# An antibody Fv against a Bacteroides DUF4252 protein

The target is a Bacteroides protein containing DUF4252, a domain of unknown function, and the sequence used here may cover only one domain of the protein.

Target sequence: MKKLYILLLFVLCTPLLKAQNFTKLIDKYKGKPDVTVLNLDKKMLSSMGKDVQQYGIEEIQILSLDECDKSLIQAFNKDIEAIKPDGEYETLVKSVEEDEFAHILIKAKDHVISEMVILSGEEDEGALVWLKGSLDSNNLGFVNYYLNK

Starting Fv, with variable domains from the heavy chain (HC) and light chain (LC): VH: DVQLQESGPSLVKPSQTLSLTCSVTGDTELVPVLSWIRKFPGNRLEYMGYVLKSGFTTYNPSLKSRISITRDTSKNQYYLDLNSVTTEDTATYYCANHQLDYWGQGTLVTVSA VL: DIVLTQSPATLSVTPGNSVSLSCRASQSNGLPAHWYQQKSHESPRLLIKATSTRVSGIPSRFSGSGSGTDFTLSINSVETEDFGMYFCQQNTLSLSTFGGGTKLEIK

The site spans strand residues around Glu90 to Glu97 and Ile106 to Met116, a loop around Asp136, and a helix bearing Asn144, Leu147 and Asn148. Antibody residues are marked HC or LC and numbered sequentially along each chain; unmarked residues belong to the target.

All structures here are predictions, and every verdict on binding comes from scoring their interfaces, not from measurement. Each mutant is made from the best design so far, called the template, and compared with it.

## The light chain along the helix

HC Thr57Glu with LC Leu31Phe is predicted to weaken binding greatly. In the template, LC Leu31 of CDR-L1 rests against Asn144 and Asn148, while HC Thr57 of CDR-H2 has no lasting contact with the target. The mutant cannot be placed reliably. A rigid ring may crowd the helix, or the added negative charge may be unfavorable, but the two effects cannot be separated.

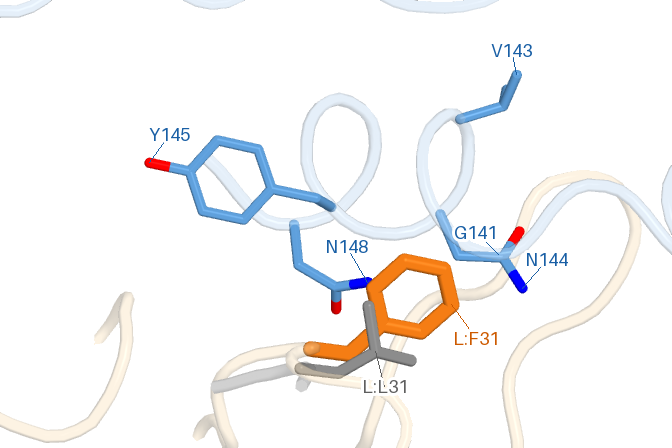
LC Leu31Phe is overlaid on the template pose near Asn144, Tyr145 and Asn148, with the old side chain gray, the new one orange and target residues blue. Dashes in these pictures mark polar contacts in a single prediction; only those that persist from model to model count as bonds in the text.

With LC Leu93Gln, predicted affinity falls. The CDR-L3 leucine lies among Leu92, Met116, Ser137 and Leu147, and its backbone hydrogen-bonds to Asn144. No dependable binding mode emerges for the mutant. Glutamine is similar in size, so the likely problem is a polar amide in largely hydrophobic surroundings.

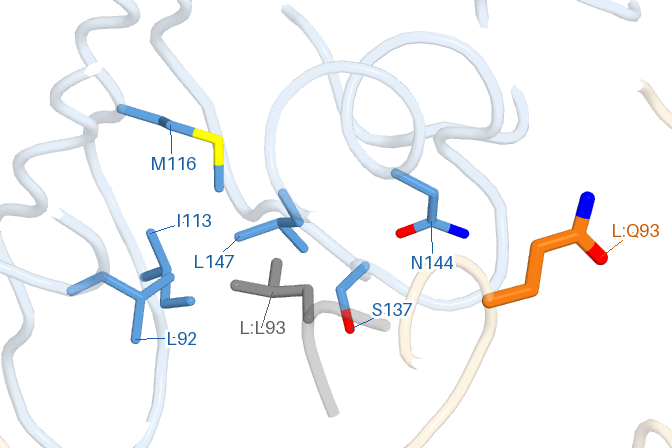
LC Leu93Gln is overlaid on the template pose beside Leu92, Met116, Asn144 and Leu147.

## CDR-H2 on the strands

Combining HC Leu52Arg and HC Phe56Ser gives a large predicted loss. HC Leu52 touches Glu90 and Ile106, and the HC Phe56 ring covers Ala108, His111 and Ile113. Arginine could in principle pair with Glu90, but the mutant's position on the target is uncertain. Removing both hydrophobic side chains plausibly costs the loop much of its grip.

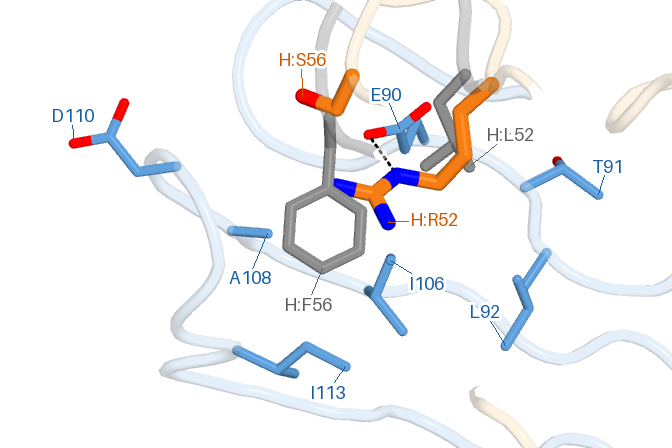
HC Leu52Arg and HC Phe56Ser are shown with Glu90, Ile106, Ala108 and Ile113.

## CDR-L3 between helix and strands

The modelled interface improves with LC Thr92Ser, and this mutant becomes the template. Threonine sits against Asn144, whereas serine only grazes Asn144 and Leu147. Elsewhere, HC Leu52 reaches Leu92 and HC His98 reaches Leu147. In exchange, HC Tyr50 leaves Leu92, LC Leu31 leaves Asn148, and HC Gln99 loses its hydrogen bond to the Lys94 backbone. Dropping a methyl group may let the Fv settle more closely onto the target's leucines.

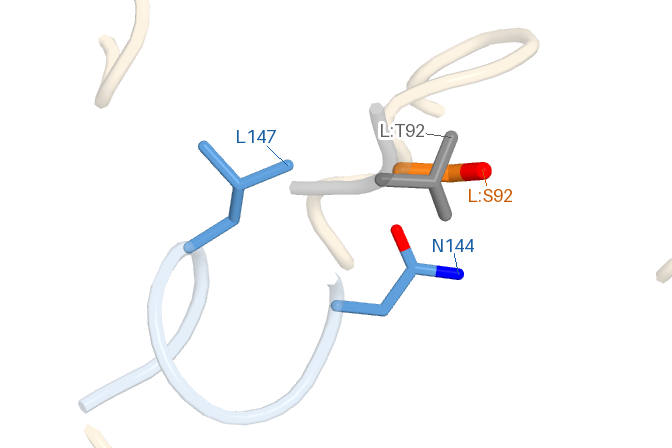
LC Thr92Ser is shown next to Asn144 and Leu147.

LC Asn91His is predicted to destabilize the complex. The asparagine touches Leu147 and hydrogen-bonds to its backbone, while its own backbone bonds to Asn148. Histidine keeps the Asn148 bond and lies against both residues, but the bond to Leu147 disappears. The recently gained contacts of HC Leu52 with Leu92 and HC His98 with Leu147 also go. The compact amide seems to fit this part of the helix better than a ring does.

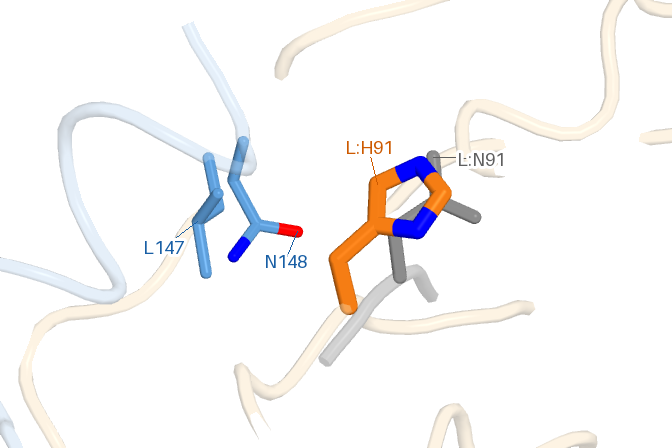
LC Asn91His is shown beside Leu147 and Asn148.

For LC Leu93His, predicted affinity falls steeply. In the current template, this leucine nestles among Leu92, Ser137, Leu140 and Val143, still with its backbone bonded to Asn144. The mutant has no trustworthy placement. Together with the glutamine result, this suggests that the position needs a nonpolar side chain.

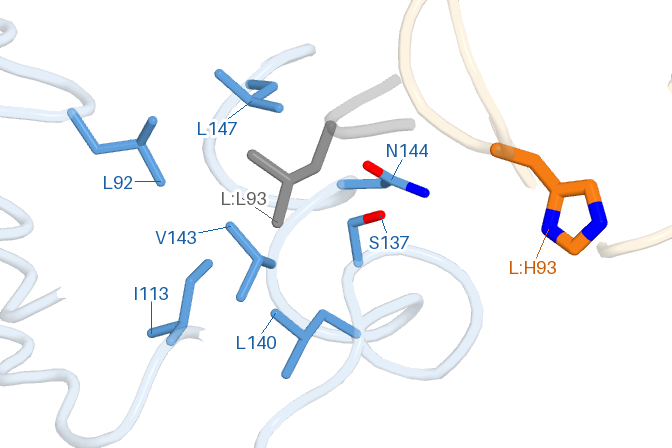
LC Leu93His is overlaid on the template pose among Leu92, Ser137, Leu140 and Val143.

## The Glu90 region

HC Leu52Tyr together with HC Lys53Leu makes the modelled interface deteriorate sharply. Tyrosine meets the same residues as the leucine it replaces: Glu90, Leu92 and Ile106. HC Lys53 only brushes Glu90, and leucine there makes no persistent contact. These small differences do not explain so large a drop, although ring bulk or the loss of a positive charge near Glu90 could contribute.

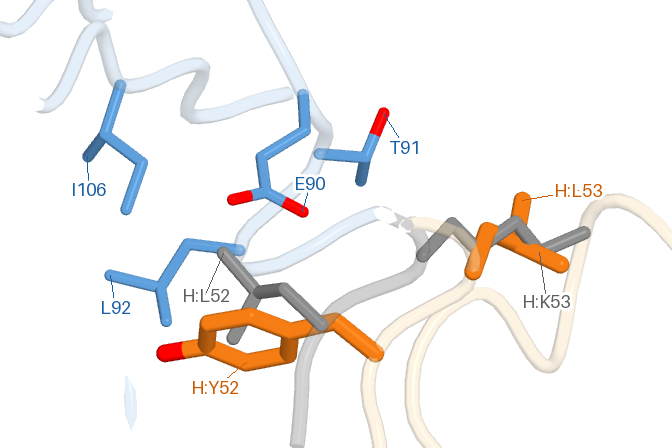
HC Leu52Tyr and HC Lys53Leu are shown with Glu90, Thr91, Leu92 and Ile106.

The pair HC Leu52Glu and LC Ser94Arg is predicted to destabilize the complex severely. Glutamate replaces the leucine lying on Glu90, Leu92 and Ile106, and arginine replaces a CDR-L3 serine that skims Ser137 and Asn138. The prediction cannot settle on a bound arrangement. Repulsion from Glu90 is a reasonable suspect, but the long arginine may also be hard to accommodate.

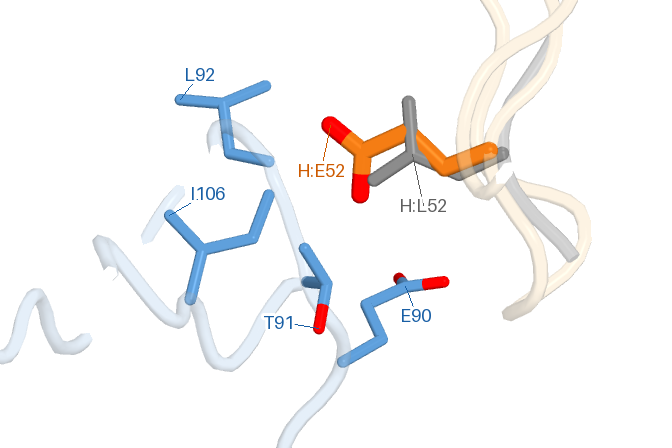
HC Leu52Glu is overlaid on the template pose near Glu90, Leu92 and Ile106.

## CDR-H3 at Leu92 and Leu147

HC His98Ile brings a predicted loss. Histidine spans strand and helix, touching Leu92 and Leu147 and hydrogen-bonding to the Leu92 backbone. Isoleucine retains only the nonpolar contact with Leu92, and the Fv shifts on the target. HC Gln99 picks up Val93, but LC Asn91 loses its hydrogen bonds to Leu147 and Asn148. A branched aliphatic side chain may lack the shape to bridge the two surfaces.

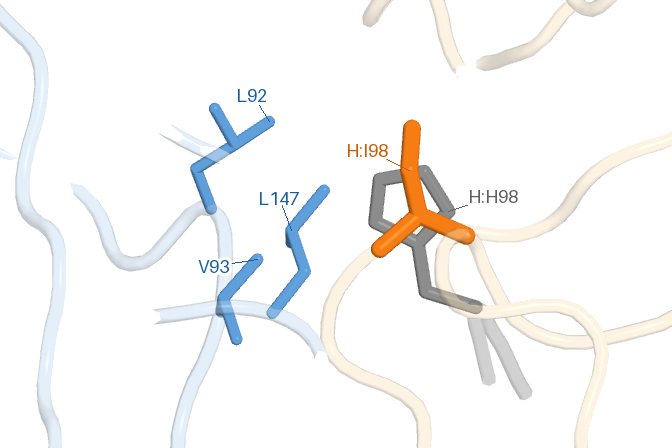
HC His98Ile is shown with Leu92, Val93 and Leu147.

## CDR-H2 from Glu90 to the Asp136 loop

HC Leu52Thr with HC Phe56Tyr is predicted to strengthen binding, and both replacements enter the template. Threonine trades the leucine's contacts with Glu90, Leu92 and Ile106 for a hydrogen bond to Glu90. Tyrosine preserves the ring's contacts with Ala108, His111 and Ile113 and adds a hydrogen bond to Ser137. LC Ser92 also gains one to Asn144. Each new hydroxyl appears to find a polar partner, though neither replacement can be credited alone.

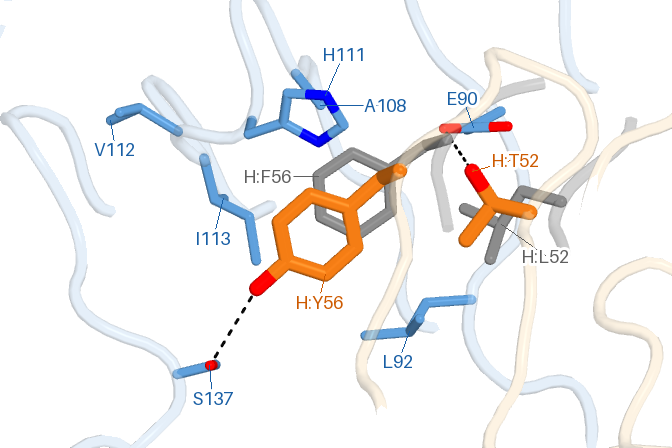
HC Leu52Thr and HC Phe56Tyr are shown with Glu90, Ala108, His111, Ile113 and Ser137.

A large predicted loss follows HC Ser54Glu. This serine hydrogen-bonds to Glu90 through both its backbone and its side chain, and the mutant yields no credible model of the complex. Glutamate removes the hydroxyl donor and would bring one carboxylate close to another, which probably disrupts the loop's hold on Glu90.

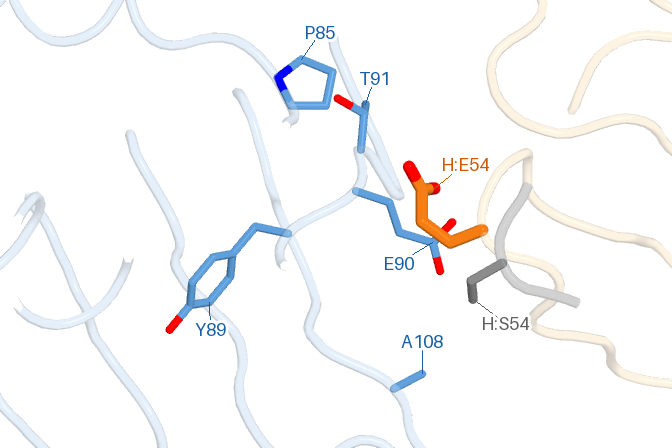
HC Ser54Glu is overlaid on the template pose near Tyr89, Glu90 and Thr91.

## The CDR-H3 and CDR-L3 loops

Predicted affinity rises with HC His98Phe and LC Gln90Arg, and the template takes on both. Phenylalanine keeps the histidine's contacts with Leu92 and Leu147 and extends to Val93. LC Arg90, like the glutamine, has only a glancing contact with Asn148. HC Tyr56 now also touches Val112 and Asp136 and hydrogen-bonds to the aspartate. Meanwhile, LC Ser92 loses its bond to Asn144, and LC Leu93 moves off Leu92 and Ser137.

A flat hydrophobic ring plausibly suits the surface formed by Leu92, Val93 and Leu147, which would also fit the isoleucine result. An indirect contribution from the arginine cannot be excluded.

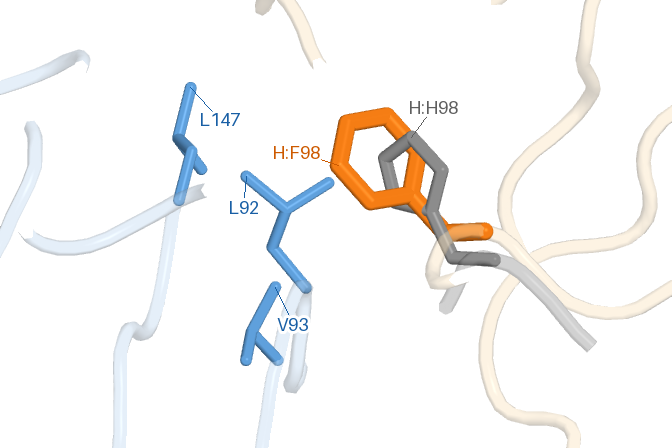
HC His98Phe is shown against Leu92, Val93 and Leu147.

## The surrounding loops

With HC Tyr56His and LC Ala50Ile, the modelled interface deteriorates markedly. The tyrosine covers Ala108, His111, Val112, Ile113 and Asp136, but histidine touches only Ala108 and lacks the Asp136 hydrogen bond. In CDR-L2, isoleucine reaches Tyr145, Asn148 and Lys149, where alanine merely approaches Asn148.

New hydrogen bonds link HC Gln99 to the Leu147 backbone, LC Asn29 to Asn139 and LC Asn91 to Asn148. However, HC Lys53 loses its backbone bond to Glu90, LC Asn91 loses its bond to Leu147, and LC Pro32 leaves Asn148. The gains along the helix apparently fail to offset the reduced CDR-H2 footprint, though either replacement could be responsible.

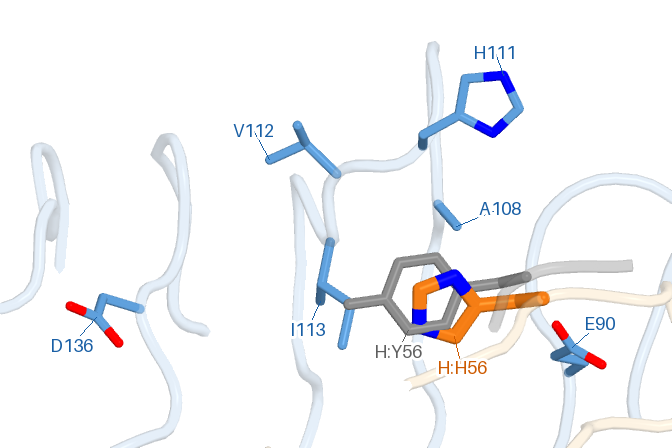
HC Tyr56His is shown with Ala108, His111, Val112, Ile113 and Asp136.

HC Pro32Thr plus LC His34Tyr is predicted to weaken binding substantially. In CDR-H1, threonine keeps the proline's contact with Thr91 and adds hydrogen bonds to the backbone of Thr91 and Leu92. In CDR-L1, tyrosine touches and hydrogen-bonds to Asn148, as histidine does. Yet the Fv changes position: LC Ser94 meets Asn138, HC Thr52 no longer presses against Glu90, and HC Tyr56 lets go of Asp136. The displacement of CDR-H2 may outweigh the new bonds.

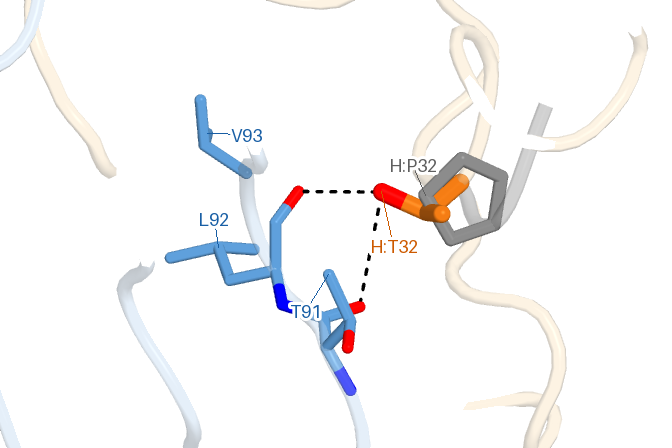
HC Pro32Thr is shown beside Thr91, Leu92 and Val93.

HC Tyr50Trp results in a predicted loss. This CDR-H2 tyrosine scarcely reaches Ile113, whereas tryptophan lies against Leu92. LC Ser94 gains contact with Asn138, but HC Tyr56 again loses its contact and hydrogen bond with Asp136. The larger ring may nudge the neighboring tyrosine out of place.

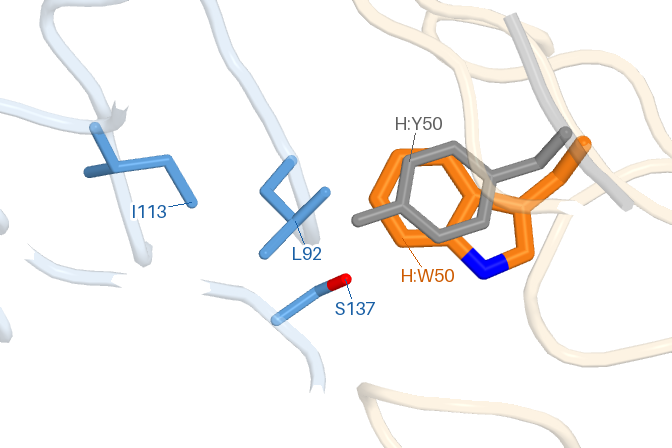
HC Tyr50Trp is shown with Leu92, Ile113 and Ser137.

## The resulting Fv

The best design overall carries HC Leu52Thr, HC Phe56Tyr, HC His98Phe, LC Gln90Arg and LC Thr92Ser. Its interface is modelled with confidence, and it is predicted to bind far more strongly than the starting Fv.

Final sequence: VH: DVQLQESGPSLVKPSQTLSLTCSVTGDTELVPVLSWIRKFPGNRLEYMGYVTKSGYTTYNPSLKSRISITRDTSKNQYYLDLNSVTTEDTATYYCANFQLDYWGQGTLVTVSA VL: DIVLTQSPATLSVTPGNSVSLSCRASQSNGLPAHWYQQKSHESPRLLIKATSTRVSGIPSRFSGSGSGTDFTLSINSVETEDFGMYFCQRNSLSLSTFGGGTKLEIK

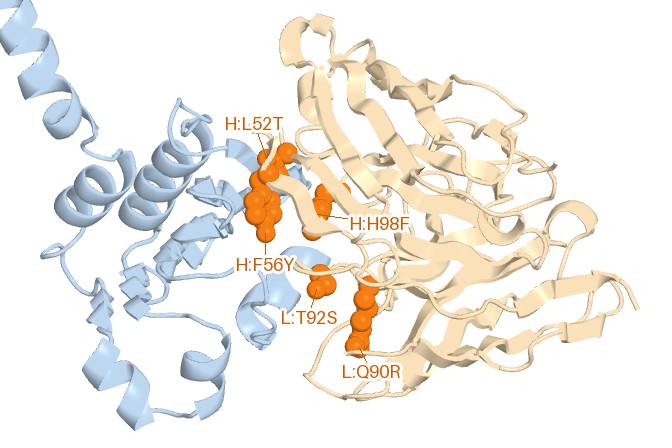
The whole final complex is shown with the target pale blue, the Fv pale orange and the side chains that differ from the start as orange spheres.

## What the target asks of a binder

On the hydrophobic surface, the predictions favor a flat ring such as HC Phe98 across Leu92, Val93 and Leu147, and a nonpolar LC Leu93, which ends up against Ile113 and Met116. HC Tyr56 suits the patch from Ala108 to Ile113 because its ring covers the surface while its hydroxyl can reach Asp136.

At Glu90, they favor small hydrogen-bond donors, HC Thr52 and HC Ser54, supported by the HC Lys53 backbone. Along the helix, they favor the compact amide of LC Asn91 and a small LC Ser92. LC His34 on Asn148, HC Pro32 on Thr91 and the salt bridge from LC Lys49 to Glu97 persist from the start, although none is tested alone.

The predictions argue against acidic side chains facing Glu90, polar replacements for LC Leu93, and extra bulk at HC Tyr50 or LC Asn91. Less certainly, since those replacements come in pairs, they disfavor shrinking the ring at HC position 56. Added contacts tend not to pay when they come at the expense of the CDR-H2 hold on Glu90 and Asp136.